Interviewer: The target is a resolvase/invertase-type recombinase catalytic domain-containing protein from Rhodobacterales: MSIIWGYILEAPGRPPLAKQREVMRALGVDMSEFGTCWHDKITKGSTRPRSQLTGRNDLLLAVMEGDKVVIAAPLCLGLSERDAAWLLAELAERKVEVTVNGDLDTIKPGDDHSDMLRRVASAHNVHHVRVAKAKARAKSK

The starting minibinder is: MSEQEEILELAKEVMEALTDVSHRDKALLRMGFYRFIRGEGTREELERIIEVLEEMIDEYEGIDERIEEKARKLLAIVREKYEEVVRREAR

Predicted starting complex, target first:
Amino acid sequence: MSIIWGYILEAPGRPPLAKQREVMRALGVDMSEFGTCWHDKITKGSTRPRSQLTGRNDLLLAVMEGDKVVIAAPLCLGLSERDAAWLLAELAERKVEVTVNGDLDTIKPGDDHSDMLRRVASAHNVHHVRVAKAKARAKSK
Amino acid sequence: MSEQEEILELAKEVMEALTDVSHRDKALLRMGFYRFIRGEGTREELERIIEVLEEMIDEYEGIDERIEEKARKLLAIVREKYEEVVRREAR
């Protein structure tokens, strides 16, 4: 049996939960309480994503070769560019297909990750600029 | 519907009746069930499932016969796999 998993990351700069759930349902993830969607919520930036994203760790334990993973946006892969690249590598090692719906791209086992990694880097750069602007405005108040 | 799909639907129905279980414990049970359905369950994962099912049977006995019956059915299925895992590890 091949399973379509979902992973939701609620964190600053990521799509709202309702939007992420909409993507999951549209791509065939079972959103019931005992379904196939894993979920993390982080209210602040973290330097220890691999110990703090327990839902993502559960996802990695649950997937098997031939499964599919759905992510709502490039920023939802991880808390940093390096962290997101790590997740992509772990899923590739497990021979799992990955779909990131922000670009409607699917990465099949064996596919090159370069385009997705560039999108991840760009999304994190945009996010960091937004955070810096928000901090500057808060200080001037 | 395949046998795996029937067991999965049974598991979902039973586990959705859980009460007083933390978010983390539900996540561990869910992960363990999906691994069990796929023929992959560690001894520890299966023991956790068995403990929860035994507690549910005690909780629902005389209260909701439908959930009790389903929990007993699922427990029998999980125990068979658990005994297989224990025998394999003892060799």

Designer: All structures and binding effects here are computed predictions, with no experimental measurement behind them.

Interviewer: What does K12->Y do in the binder's first helix?

Designer: K12 forms a salt bridge with target D30. With tyrosine, predicted binding is much weaker. No reliable pose emerges, possibly because a neutral ring cannot replace the charge pair.

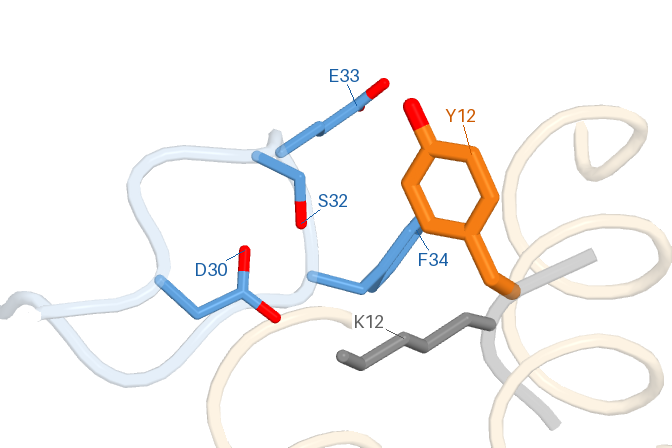
K12->Y near target D30, S32, E33 and F34, with the old side chain gray, the new one orange and target residues blue. Dashes in these pictures mark polar contacts in a single prediction; a bond that most other predictions lack is treated as absent in the text.

Interviewer: And K81->Q, in helix 4?

Designer: K81 has no lasting contact with the target. The predicted effect is positive, and this design becomes the parent. Glutamine makes no lasting contact either, but binder A27 now rests against target W38, and binder M31 against target D58. The contacts don't explain how the mutation brings this about.

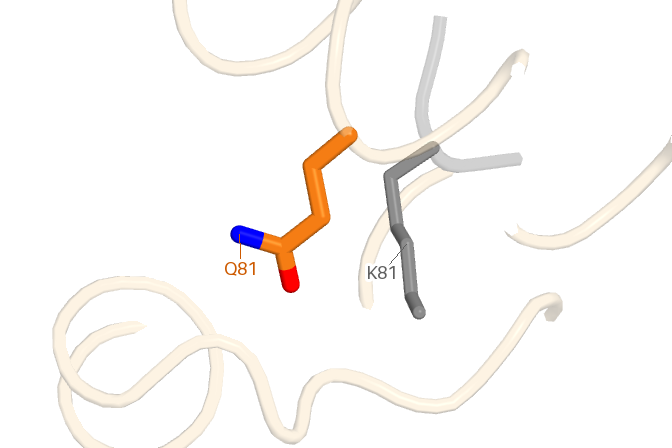
K81->Q, with no target residue near enough to draw.

Interviewer: What about E5->G + L8->M + A27->E?

Designer: In helix 1, E5 and L8 graze target M1; in helix 2, A27 lies against target W38. The combination is predicted to be very damaging. Binder M8 settles against target M1, but G5 loses touch and E27 only brushes the tryptophan. Glycine may loosen the helix, and a carboxylate may suit the aromatic surface poorly.

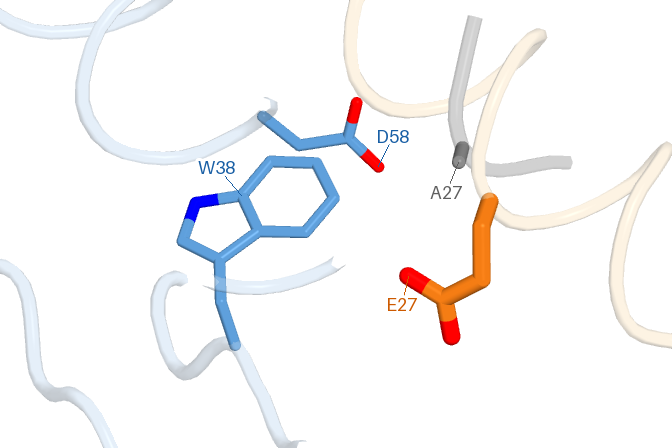
A27->E beside target W38 and D58.

Interviewer: How does E5->L + R30->H + E40->M fare?

Designer: E5 skims target M1, and loop residue E40 leans on target M64. R30, in helix 2, lies against target F34 and W38 and hydrogen-bonds to the backbone of G35 and C37. These mutations are expected to reduce affinity. Histidine keeps the aromatic contacts but bonds to the target backbone at F34 and G35, perhaps being too short to reach C37. Binder M40 keeps the loop's contact and E16 gains one with target F34, while binder L5 and A27 lose theirs.

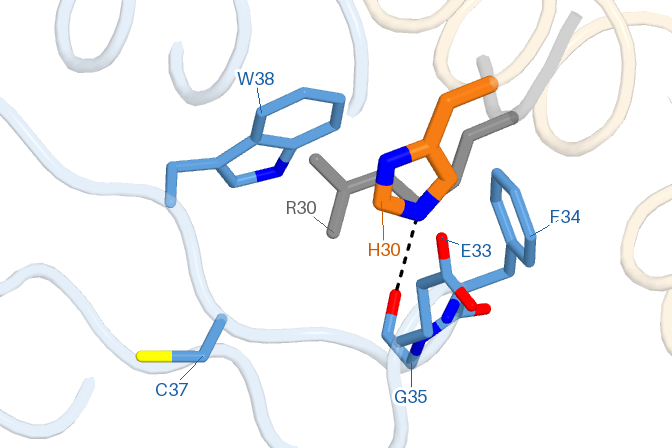
R30->H among target E33, F34, G35, C37 and W38.

Interviewer: What happens with E16->Q + Y34->R + E40->A?

Designer: E16, in helix 1, grazes target F34, and E40 meets target M64. Y34, in helix 2, nestles against target I3, W5, G35 and T36 and hydrogen-bonds to the backbone of target F34. The predicted effect is strongly negative, with no dependable pose. Losing the tyrosine's packing is a plausible cause, though this design doesn't isolate it.

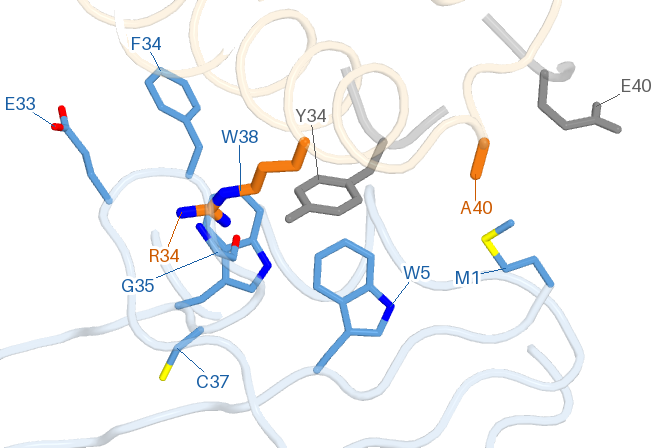
Y34->R and E40->A, with target residues including W5, F34 and W38.

Interviewer: And R38->W alone?

Designer: R38, in helix 2, touches target I3 and M64, bonds to the backbone of M1 and forms a salt bridge with D67. Tryptophan is predicted to be very harmful. The binder cannot be placed with confidence, perhaps because a rigid, neutral ring supplies neither arginine's flexible reach nor its charge.

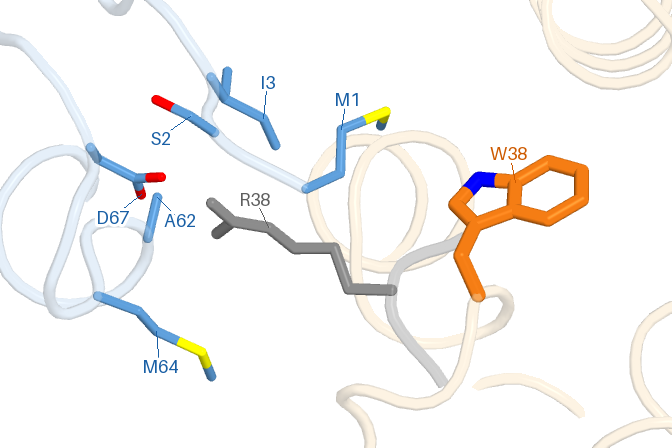
R38->W near target M1, I3, M64 and D67.

Interviewer: What comes of R30->K + F33->L + E40->K?

Designer: R30 contacts target F34, W38 and the nearby backbone; F33, also in helix 2, brushes target F34; E40 rests on target M64. Predicted binding is stronger, making this the new parent. K30 and K40 preserve their predecessors' contacts, L33 has no steady partner, and binder R38 loses its hydrogen bond to target M1. The contacts offer no clear explanation, although added positive charge may suit this acidic site.

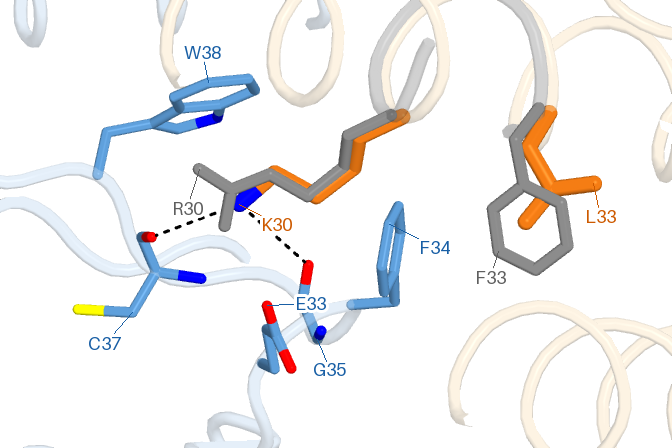
R30->K and F33->L beside target F34, G35, C37 and W38.

Interviewer: How about Y34->M?

Designer: The tyrosine covers target I3, W5, G35 and T36 and bonds to the backbone there. Methionine is expected to reduce affinity sharply. No trustworthy pose remains, suggesting that hydrophobicity alone is insufficient and that the ring, its hydroxyl or both matter.

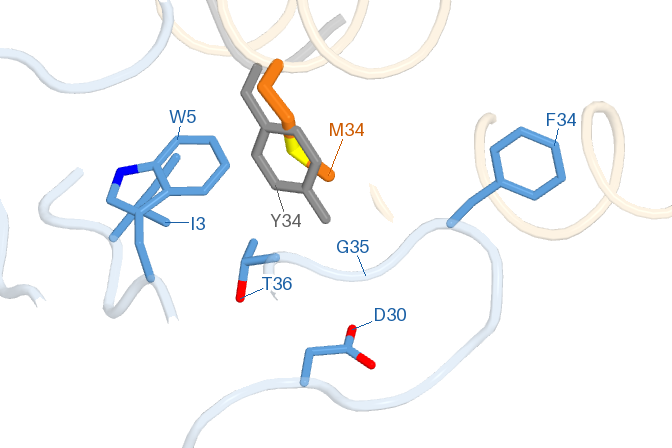
Y34->M near target I3, W5, F34, G35 and T36.

Interviewer: What does K12->N do?

Designer: K12 pairs with target D30. Predicted binding is far weaker with asparagine, which only skims target D30 and F34. Other contacts rearrange: binder L33 reaches target F34, for instance, while binder Y34 leaves target G35. Both neutral replacements at position 12 point to a need for the salt bridge.

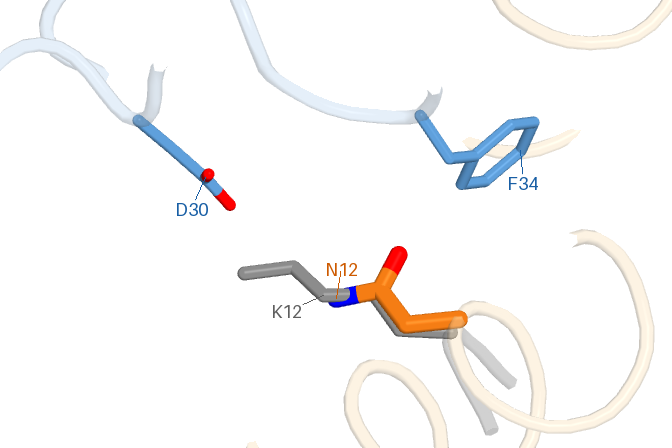
K12->N beside target D30 and F34.

Interviewer: And A27->E + R35->I + R38->N, all in helix 2?

Designer: A27 touches target W38, R35 hydrogen-bonds to the backbone of target L61, and R38 spans target M1, I3 and M64 while pairing with D67. The predicted effect is severely negative, and the pose is unresolved. Removing two arginines and adding a glutamate probably works against the target's acidic residues, but the individual effects cannot be separated.

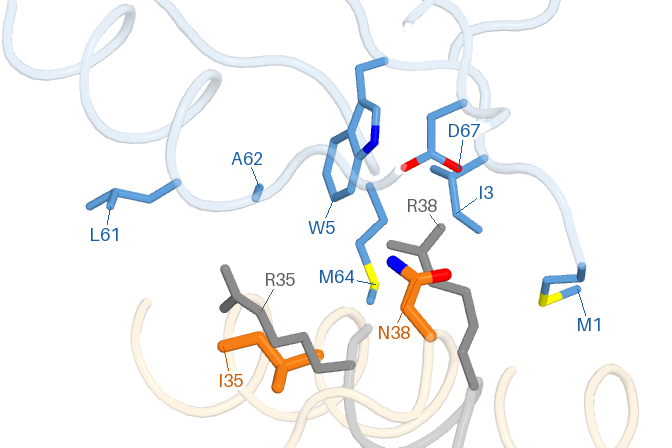
R38->N and R35->I laid onto the parent's pose, near target I3, L61, M64 and D67.

Interviewer: What about R38->H?

Designer: Here the arginine again combines packing on target M1, I3 and M64 with the D67 salt bridge. Histidine is predicted to be highly damaging. It retains only target M1 and I3, and binder K30 loses its bond to target C37. A shorter, mostly neutral side chain apparently cannot span this patch.

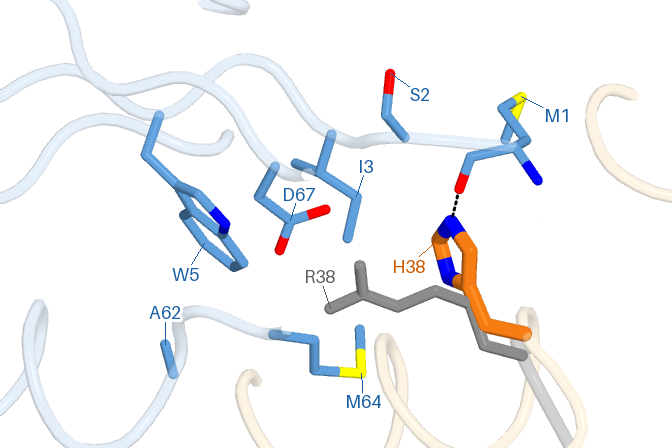
R38->H with target M1, I3, M64 and D67.

Interviewer: How does M31->I turn out?

Designer: M31, in helix 2, sits against target W38 and the helical residues D58, L61 and A62. Isoleucine is predicted to be advantageous, and the design becomes the parent. It touches the same residues, although binder K30 gives up its bond to target C37. A less flexible hydrophobic side chain may fill this spot at a smaller cost in lost motion.

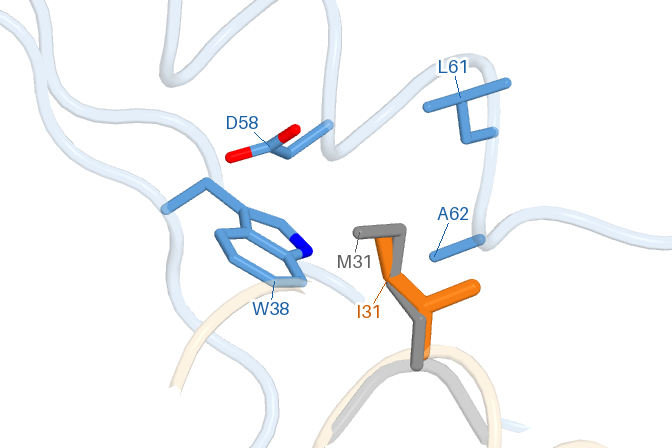
M31->I against target W38, D58, L61 and A62.

Interviewer: And I31->K at that position?

Designer: I31 occupies that same patch around target W38 and L61. Lysine is expected to reduce affinity greatly. It keeps target W38, L61 and A62 but loses D58 instead of forming a salt bridge. Binder K30 regains its bond to target C37, while binder A27 leaves target W38 and some contacts with target M1 disappear. Placing a charge among nonpolar groups is the likely penalty.

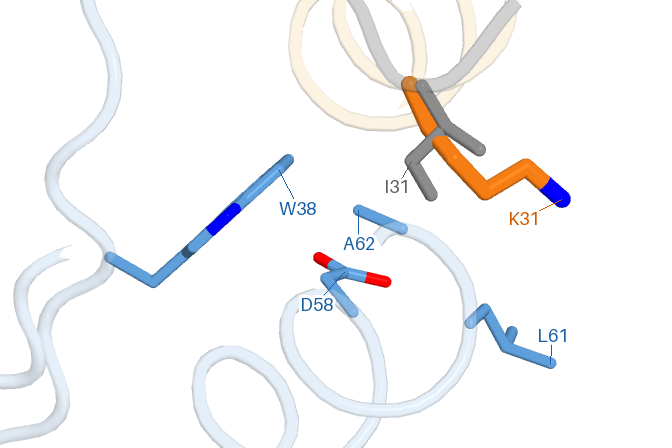
I31->K against target W38, D58, L61 and A62.

Interviewer: What follows from M15->Q + Y34->Q + K40->R?

Designer: M15, in helix 1, rests on target F34, Y34 covers the patch around target W5, and K40 meets target M64. Predicted binding becomes much weaker. Q15 keeps its contact, but Q34 holds only target W5 and R40 scarcely reaches target M64. Binder K26 also loses its salt bridge with target E33, and helix 1 loses contacts with target M1. The missing tyrosine probably contributes, given the result for Y34->M.

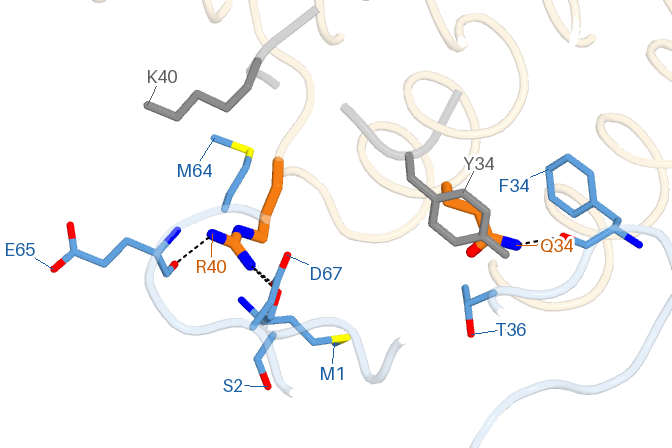
Y34->Q and K40->R, with target residues including F34, T36 and M64.

Interviewer: What about L18->V + Y34->H + R38->V?

Designer: Loop residue L18 grazes target F34, Y34 lies over target I3, W5, G35 and T36, and R38 stretches from target M1 to D67. Together the mutations are predicted to be very harmful. V18 has no steady contact, H34 keeps the backbone bond but misses target I3, and V38 misses target M64 and D67. Binder K26 again loses its salt bridge. New packing of binder L8 and A11 on target F34 seemingly cannot offset the smaller side chains at 34 and 38.

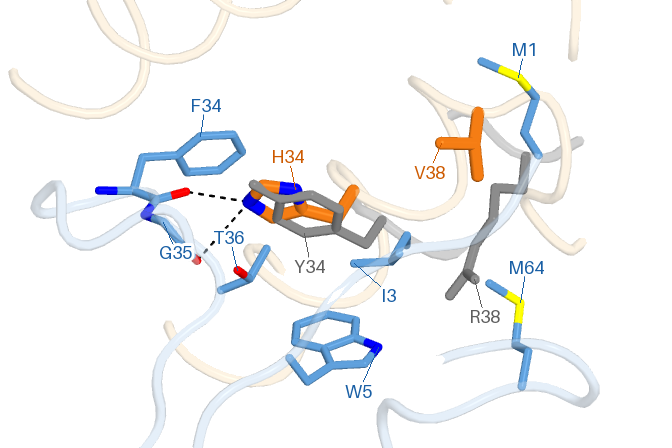
Y34->H and R38->V near target M1, I3, W5, F34 and M64.

Interviewer: And R24->K + K26->S + Y34->R?

Designer: Along helix 2, R24 pairs with target D58, K26 pairs with target E33 and touches F34, and Y34 covers the target's W5 patch. The predicted effect is strongly negative. The pose shifts, K24 and S26 lack stable partners, and R34 lies against target F34, G35 and W38. Binder K30 picks up target D58, but that probably cannot repay the lost salt bridges and tyrosine packing.

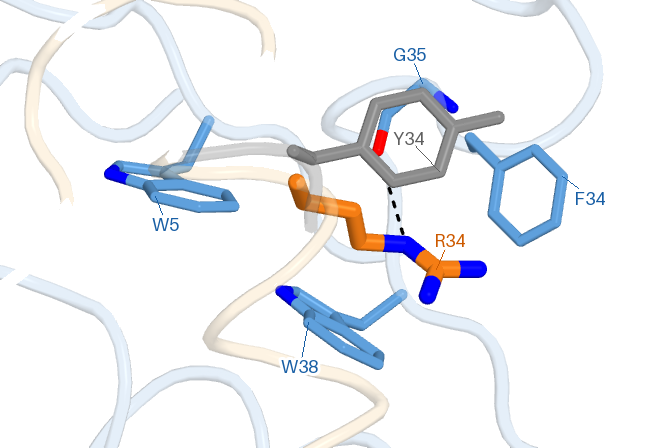
Y34->R near target W5, F34, G35 and W38, with the parent laid onto the new pose.

Interviewer: Which design is best overall?

Designer: The one carrying R30->K + M31->I + F33->L + E40->K + K81->Q. Its predicted binding is far stronger than the starting design's, and its interface is modelled with confidence. Its sequence is: MSEQEEILELAKEVMEALTDVSHRDKALLKIGLYRFIRGKGTREELERIIEVLEEMIDEYEGIDERIEEKARKLLAIVREQYEEVVRREAR

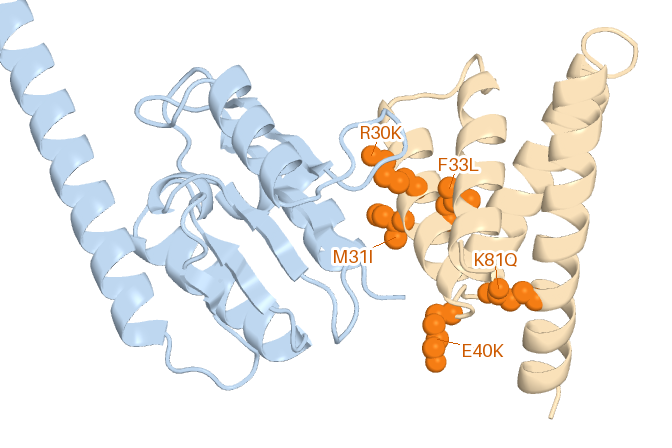
The final complex, with the target pale blue, the binder pale orange and side chains that differ from the start as orange spheres.

Interviewer: What does this target want from a binder?

Designer: The predictions favor an interface carried by helix 2, with a nonpolar center and positive charges around it. Single mutations support tyrosine at binder position 34 for packing and a backbone hydrogen bond, isoleucine at 31 against target W38 and L61, arginine at 38 reaching target D67, and, in helix 1, lysine at 12 facing target D30.

Binder R24, K26, A27, K30, R35 and K40 also contact the target, as does M15, but these positions change only in combinations, so their individual worth is less certain. The predictions disfavor a charge at 31, neutral replacements at 12 or 38, and giving up the tyrosine at 34. More tentatively, they favor keeping glutamate out of position 27.